# Fitting a minibinder to a glyoxalase-family protein

How do you grip a surface where greasy patches sit among charges that would be just as comfortable in water? That is the problem posed by this glyoxalase/fosfomycin resistance/dioxygenase domain-containing protein from Pseudomonadota. The site pairs an acidic helix with a lysine-rich strand whose backbone offers hydrogen bonds.

The target sequence: MIFERTGVILCTEKYDECVAFYSEVLDLPIIETLNDDHSKLTVLRFGGNTYLMVETGGKAITSGKSLSQNPVWLRFNVKSVEDAAVELLDKGIDVKTKKEVWGTVGDFKDPDGNMCSFREEPSGEPSY

The starting binder, 73 residues long: GETPDQRAYREQLDMLERIGARAKYVDPDKLRAFREKHADPPDSTDEEDANRNLEALHDAFWAFIREQRKAAQ

This is the structural model for those sequences.
């Protein structure tokens, strides 16, 4: 199969907070905002041929979701995890940094309690 | 000498201290006290125990950061 685009849909009862988080804290550009009688959604740029759609619905666990509640994490590769962690720390968001053999990561939560993670962009192998 | 588990702990503590030193609301004297309190790696008996020590260090640091953030409000 050949896909024209791919995307991630985040259904959240914390709609306004999640839109602000991804657009203003993580600086993802808003592509489109739509409202209808049943729901709201905002589409954000999520890399090359990919989008992140934040939509109303769902159930939040603001203290953090377990893997059984949400096994999917959103990964953001950055030049420096320490720099990114300082940016979020100054905005009141705790980023748990960890050095792995394959690179440095920094884990944090969105307002819905979903896991997000910075990873230091690799310069060689592994490439992800 | 320093074991691999002790090195991993120290490198993690070094990174956390660098992050804390750059935060605009963290008191440098209290960050130094945090560093001193956690300077000695706990003993570890296996890889899982070493990982629990790293997790405890992370949790202690972010509790410290939350306290510093509250104090600055």

The binder's first helix lays M15 and I19 across the target, while R18 and R22 pair with the target's E82 and D83. A loop meets the target's L89 and D90, and the third helix runs along its G92 to T97. Throughout, residues numbered 82 and above belong to the target, and lower numbers to the binder.

Nothing here has been made or measured: all structures and binding effects are predictions. Each trial modifies the running best and is compared with it.

1. What happens with R to Y at position 18 and I to T at position 19? The design ranks far worse and is dropped. In the first helix, R18 forms a salt bridge with the target's E82, and I19 rests against E82, V86 and T97. The variant has no reliable modelled placement. Losing a charge and a greasy surface together may be too much, but their effects cannot be separated.

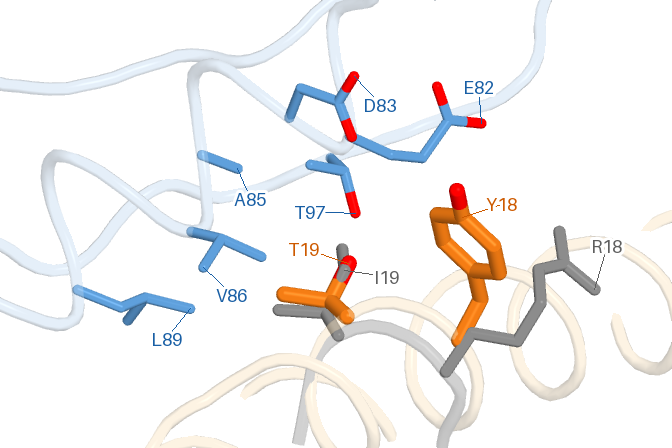
R to Y at 18 and I to T at 19 near the target's E82, V86 and T97, with old side chains gray, new ones orange and target residues blue. Each close-up shows one of several predicted models, with close polar atoms joined by dashes; the discussion ignores those that don't recur across predictions.

2. How about Y to Q at loop position 25? Predicted binding is essentially unchanged, so tyrosine stays. Its ring lies against the target's L89 and hydrogen-bonds to that residue's backbone, whereas glutamine finds no lasting partner. The binder's E55 gains a salt bridge with K98 and H58 settles against T97, which may compensate.

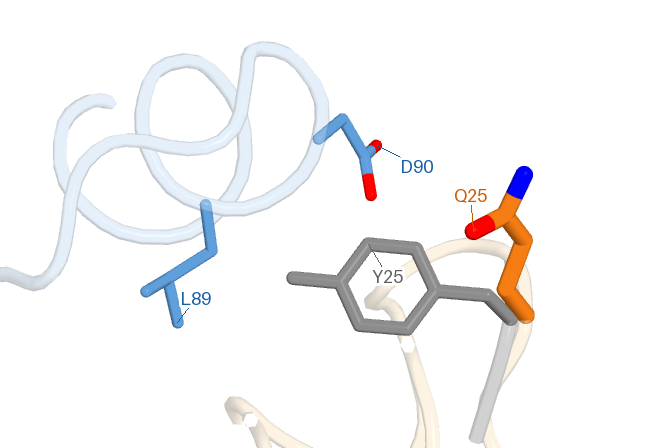
Y to Q at 25, with the target's L89 and D90.

3. What follows from M to N at position 15 and A to K at position 23? The pair ranks far worse and is discarded, with no trustworthy picture of the complex. M15, in the first helix, nestles among the target's E82, T97, K98, K99 and T104, while A23 in the loop only grazes L89 and D90. Short, polar asparagine seems a poor substitute for methionine, though the lysine could also contribute.

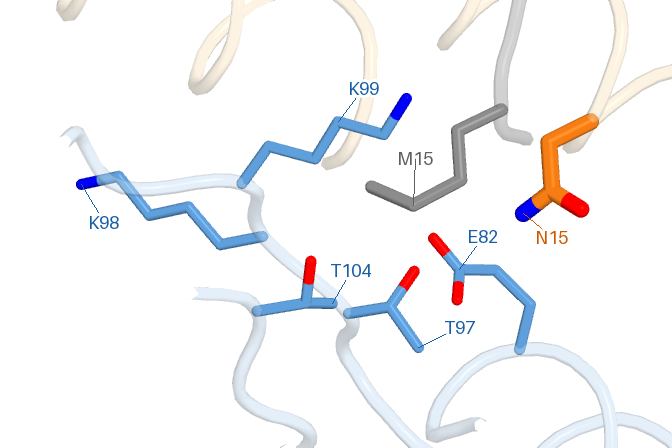
M to N at 15, with the target's E82, T97, K98, K99 and T104.

4. What does Q to N at position 12 do? Predicted affinity rises, making this the running best. From the first helix, glutamine hydrogen-bonds to the backbone of the target's T97. Asparagine bonds to the backbone of K99 instead and also nestles against that residue. The same amide on a shorter tether appears to fit this strand more snugly.

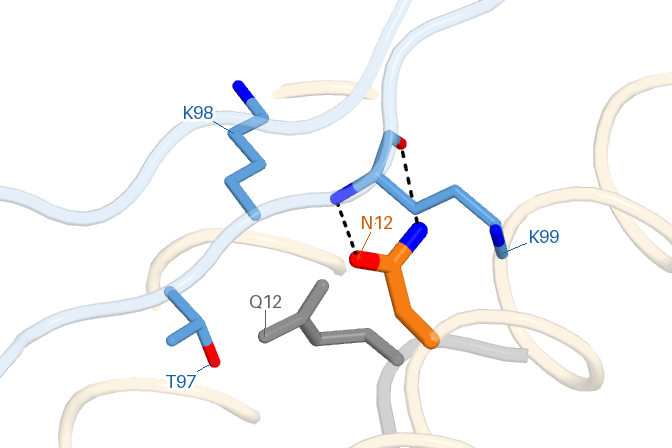
Q to N at 12, with the target's T97, K98 and K99.

5. And W to I at position 62, in the third helix? The modelled interaction gets much stronger, and the change is kept. Tryptophan covers the target's L89, D94 and V95 and hydrogen-bonds to the V95 backbone; isoleucine rests only on D94. Meanwhile, the binder's Y25 shifts from L89 to D90, and R22 draws against D83. The contacts alone do not explain so large a gain, but removing the bulky ring may let the binder seat more comfortably.

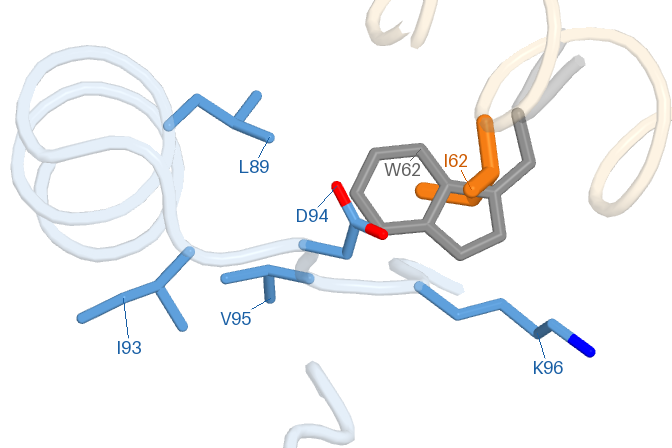
W to I at 62, with the target's L89, D94, V95 and K96.

6. What is the effect of P to K at position 4? The design ranks about the same, and proline remains. Neither residue makes lasting contact with the target from this spot early in the first helix, so the added charge has no evident partner.

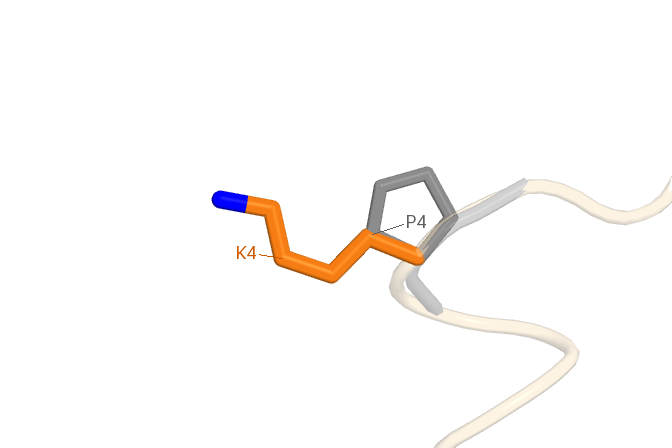
P to K at 4, with no target residue close enough to draw.

7. How do L to F at position 16 and R to K at position 66 fare? Together they are predicted to impair binding, and neither is kept. Both residues at 16, in the first helix, merely brush the target's T97. In the third helix, lysine retains the salt bridge to D94 but loses arginine's close packing there. The binder's R18 also ends up near the positive K99. Poorer packing and repulsion are both plausible costs.

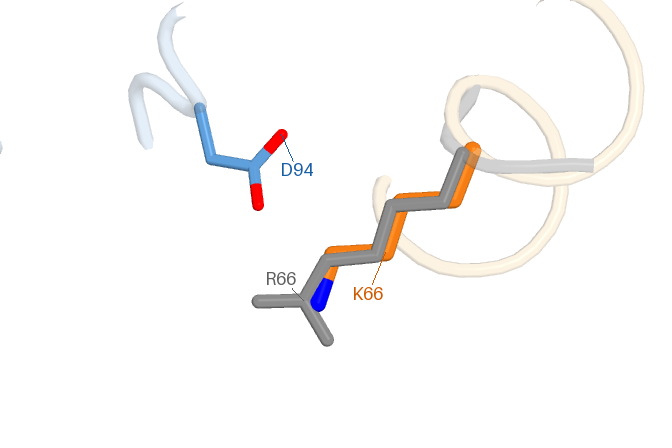
R to K at 66, with the target's D94.

8. What comes of E to K at position 55 with R to M at position 66, both in the third helix? Predicted affinity falls sharply, and the running best stands. E55 pairs with the target's K96 and K98, whereas lysine brings a like charge close to K96. Methionine gives up the salt bridge to D94 and hardly reaches it. Both changes undo charge matching, the likely cause, although their shares are unknown.

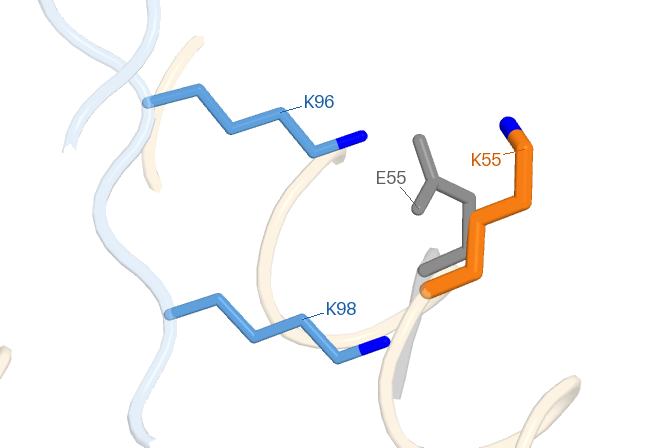
E to K at 55, with the target's K96 and K98.

9. Does R to K at position 22 make a difference? Predicted binding holds about level, so arginine stays. Lysine packs less against the target's D83 but preserves this first-helix position's salt bridge to it, along with the contact with V86. The binder's R69 gains a hydrogen bond to the L89 backbone. Either long, positive side chain seems to serve.

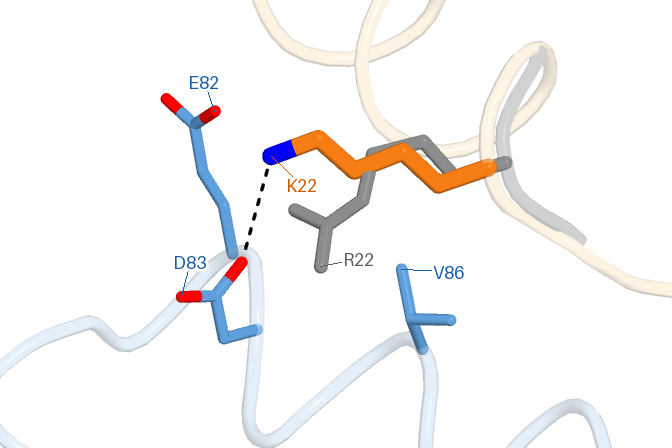
R to K at 22, with the target's D83 and V86.

10. What about E to V at position 11 and I to F at position 62? The modelled interaction gets much weaker, and both are dropped. In the first helix, valine leans on the target's K99 just as glutamate does. Phenylalanine spreads beyond D94 to V95 and K96, but the binder's D59 loses its salt bridge to K96 and R66 its packing on D94. As with tryptophan, an aromatic ring may crowd this spot, though the valine cannot be cleared.

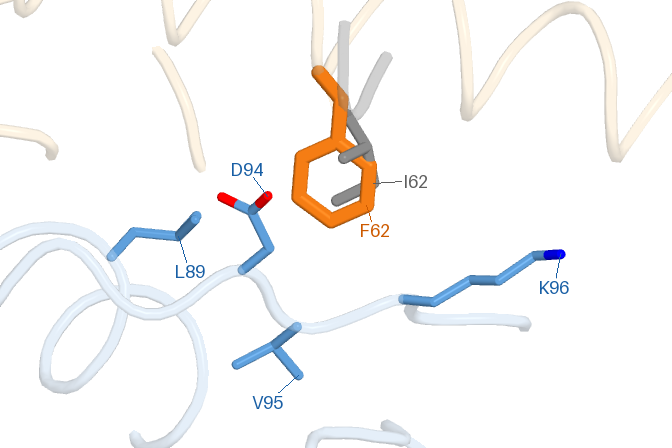
I to F at 62, with the target's D94, V95 and K96.

11. How does E to D at position 55 compare? It ranks about the same and is not adopted. The shorter acid keeps the salt bridge to the target's K98 but loses the one to K96, and the binder's Y25 loses its hydrogen bond to the D90 backbone. A negative charge reaching K98 appears sufficient.

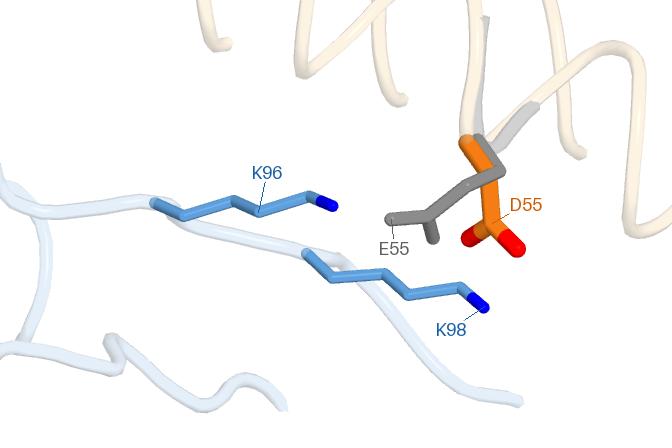
E to D at 55, with the target's K96 and K98.

12. What happens with M to E at position 15? Predicted binding is reduced, so methionine stays. Glutamate forfeits the packing against the target's E82, T97, K98 and K99 and puts a negative charge beside E82. The binder's R18 and R22 make new contacts with E82, apparently too little to compensate. With the asparagine result, this suggests that the position needs a nonpolar side chain.

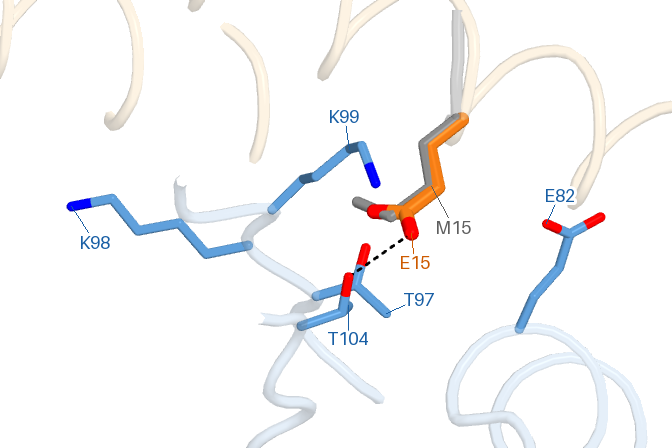
M to E at 15, with the target's E82, T97, K98 and K99.

13. And I to L at position 62? Predicted affinity hardly moves, and isoleucine is retained. Leucine rests on the target's D94 in the same way, though the binder's Y25 loses its hydrogen bond to the D90 backbone. Moderate aliphatic bulk seems to matter more than where the side chain branches.

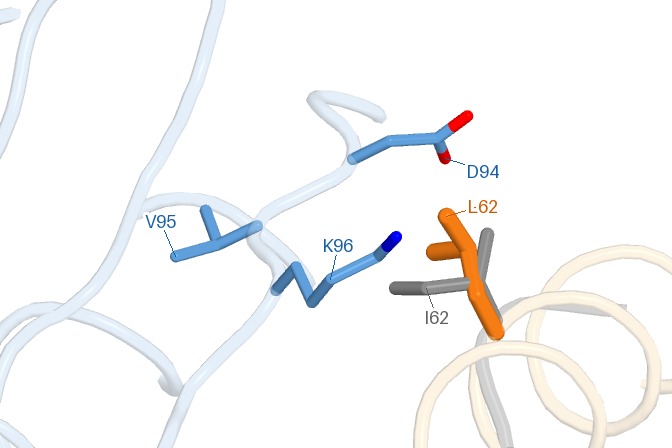
I to L at 62, with the target's D94, V95 and K96.

14. What do R to Q at position 18 and E to Y at position 55 bring? The design ranks worse and is set aside. Glutamine only skims the target's E82 and tyrosine only skims K98, so the salt bridges from both positions disappear. The binder's L54 and I62 gain packing on K98 and K96, but this seems not to repay the lost charge pairing.

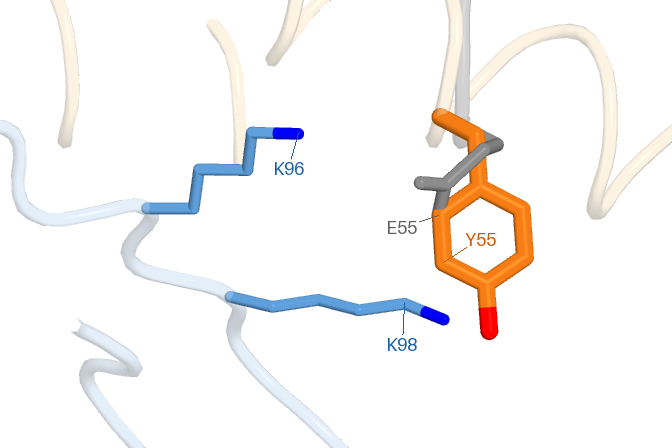
E to Y at 55, with the target's K96 and K98.

15. How do A to L at position 23 and H to V at position 58 play out? The pair is predicted to improve binding and becomes the running best. Alanine scarcely reaches the target's D90, while leucine extends from the loop onto V86, L89 and D90. In the third helix, valine keeps histidine's contact with K96 but gives up K98 and a hydrogen bond to the T97 backbone. The binder's K24 leaves D90, Y25 returns to L89, and M15 touches T104 again. Covering the greasy V86 and L89 is an appealing explanation, but neither change is tested alone.

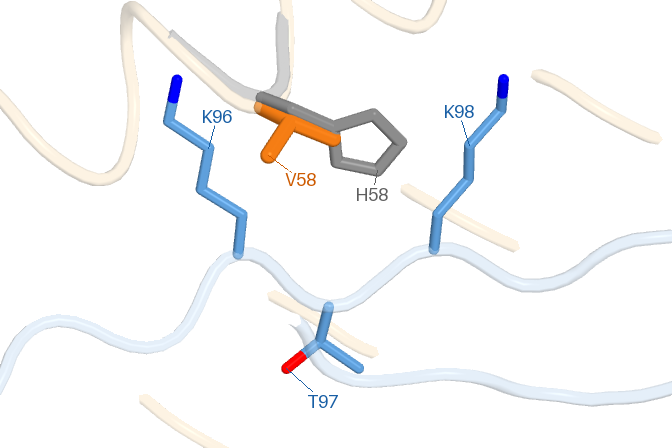
H to V at 58, with the target's K96, T97 and K98.

16. What does I to P at position 19 do? Predicted affinity drops steeply, so isoleucine stays. It packs against the target's E82 and T97, whereas proline just grazes V86 and L89. The binder's R22 and Y25 lose packing too. Proline lacks the backbone NH a helix needs, so distortion probably adds to the loss of nonpolar contact.

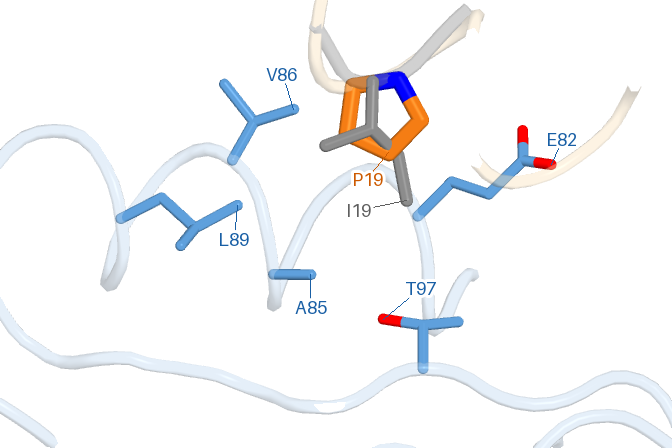
I to P at 19, with the target's E82, V86, L89 and T97.

17. How about Y to H at position 25? Predicted binding is much the same, and tyrosine remains. Like glutamine earlier, histidine loses the hydrogen bond and packing with the target's L89. The binder's K24 regains D90 and R69 bonds to the L89 backbone, while M15 and L23 lose some contact. The loop seems to have several comparable ways to sit.

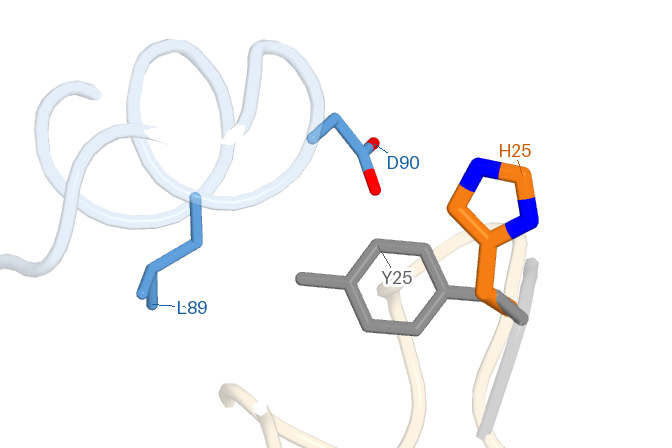
Y to H at 25, with the target's L89 and D90.

18. What follows from D to H at position 5 and Q to E at position 68? The design ranks about level, and neither change is carried forward. These positions, in the first and third helices, have no lasting target contact before or after, which probably explains the indifference.

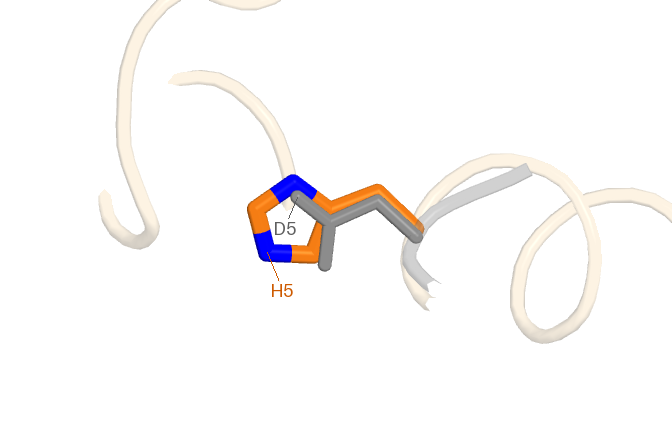
D to H at 5, with no target residue close enough to draw.

19. What about R to K at position 18 with L to N at position 23? The modelled interaction gets weaker, and the pair is dropped. Despite its charge, lysine loses the salt bridge and only brushes the target's E82. Asparagine trades leucine's packing on V86, L89 and D90 for a hydrogen bond to D90. The binder's K24 regains D90, but Y25 leaves L89. Either the shorter reach at 18 or the lost greasy cover at 23 could be responsible.

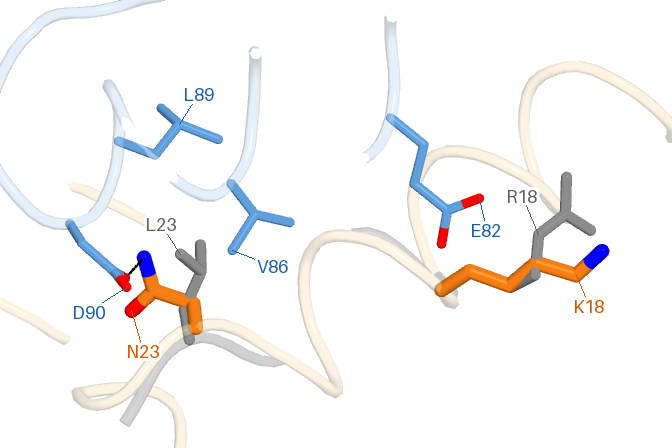
R to K at 18 and L to N at 23, with the target's E82, V86, L89 and D90.

The best design overall comes from trial 15 and carries Q to N at 12, A to L at 23, H to V at 58 and W to I at 62. It ranks far better than the start, and its interface is predicted with confidence.

Its sequence: GETPDQRAYRENLDMLERIGARLKYVDPDKLRAFREKHADPPDSTDEEDANRNLEALVDAFIAFIREQRKAAQ

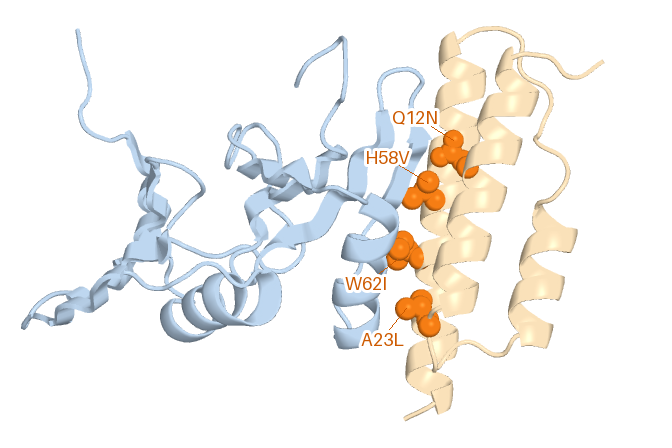
The final complex, with the target pale blue, the binder pale orange and the side chains that differ from the start as orange spheres.

So what does this target want? The predictions favor a nonpolar center, with the binder's M15 and I19 lying between the target's helix and strand, and a short amide, N12, bonding to the K99 backbone. Position 62 does best with isoleucine or leucine beside the target's D94. Leucine at 23, covering V86 and L89, and valine at 58, against K96, are favored as a pair.

Around these, the predictions favor matched charges: a long positive side chain at 22 for the target's D83, an acid at 55 for K98, and arginines at 18 and 66 for E82 and D94. The evidence for those arginines comes only from paired changes. The binder's D59 and R69 add salt bridges to K96 and D94 but are never varied, while positions 4, 5, 25 and 68 tolerate the changes tried.

The predictions argue against polar or acidic residues at 15, proline at 19, tryptophan and probably other aromatic rings at 62, and a positive charge facing the target's lysines.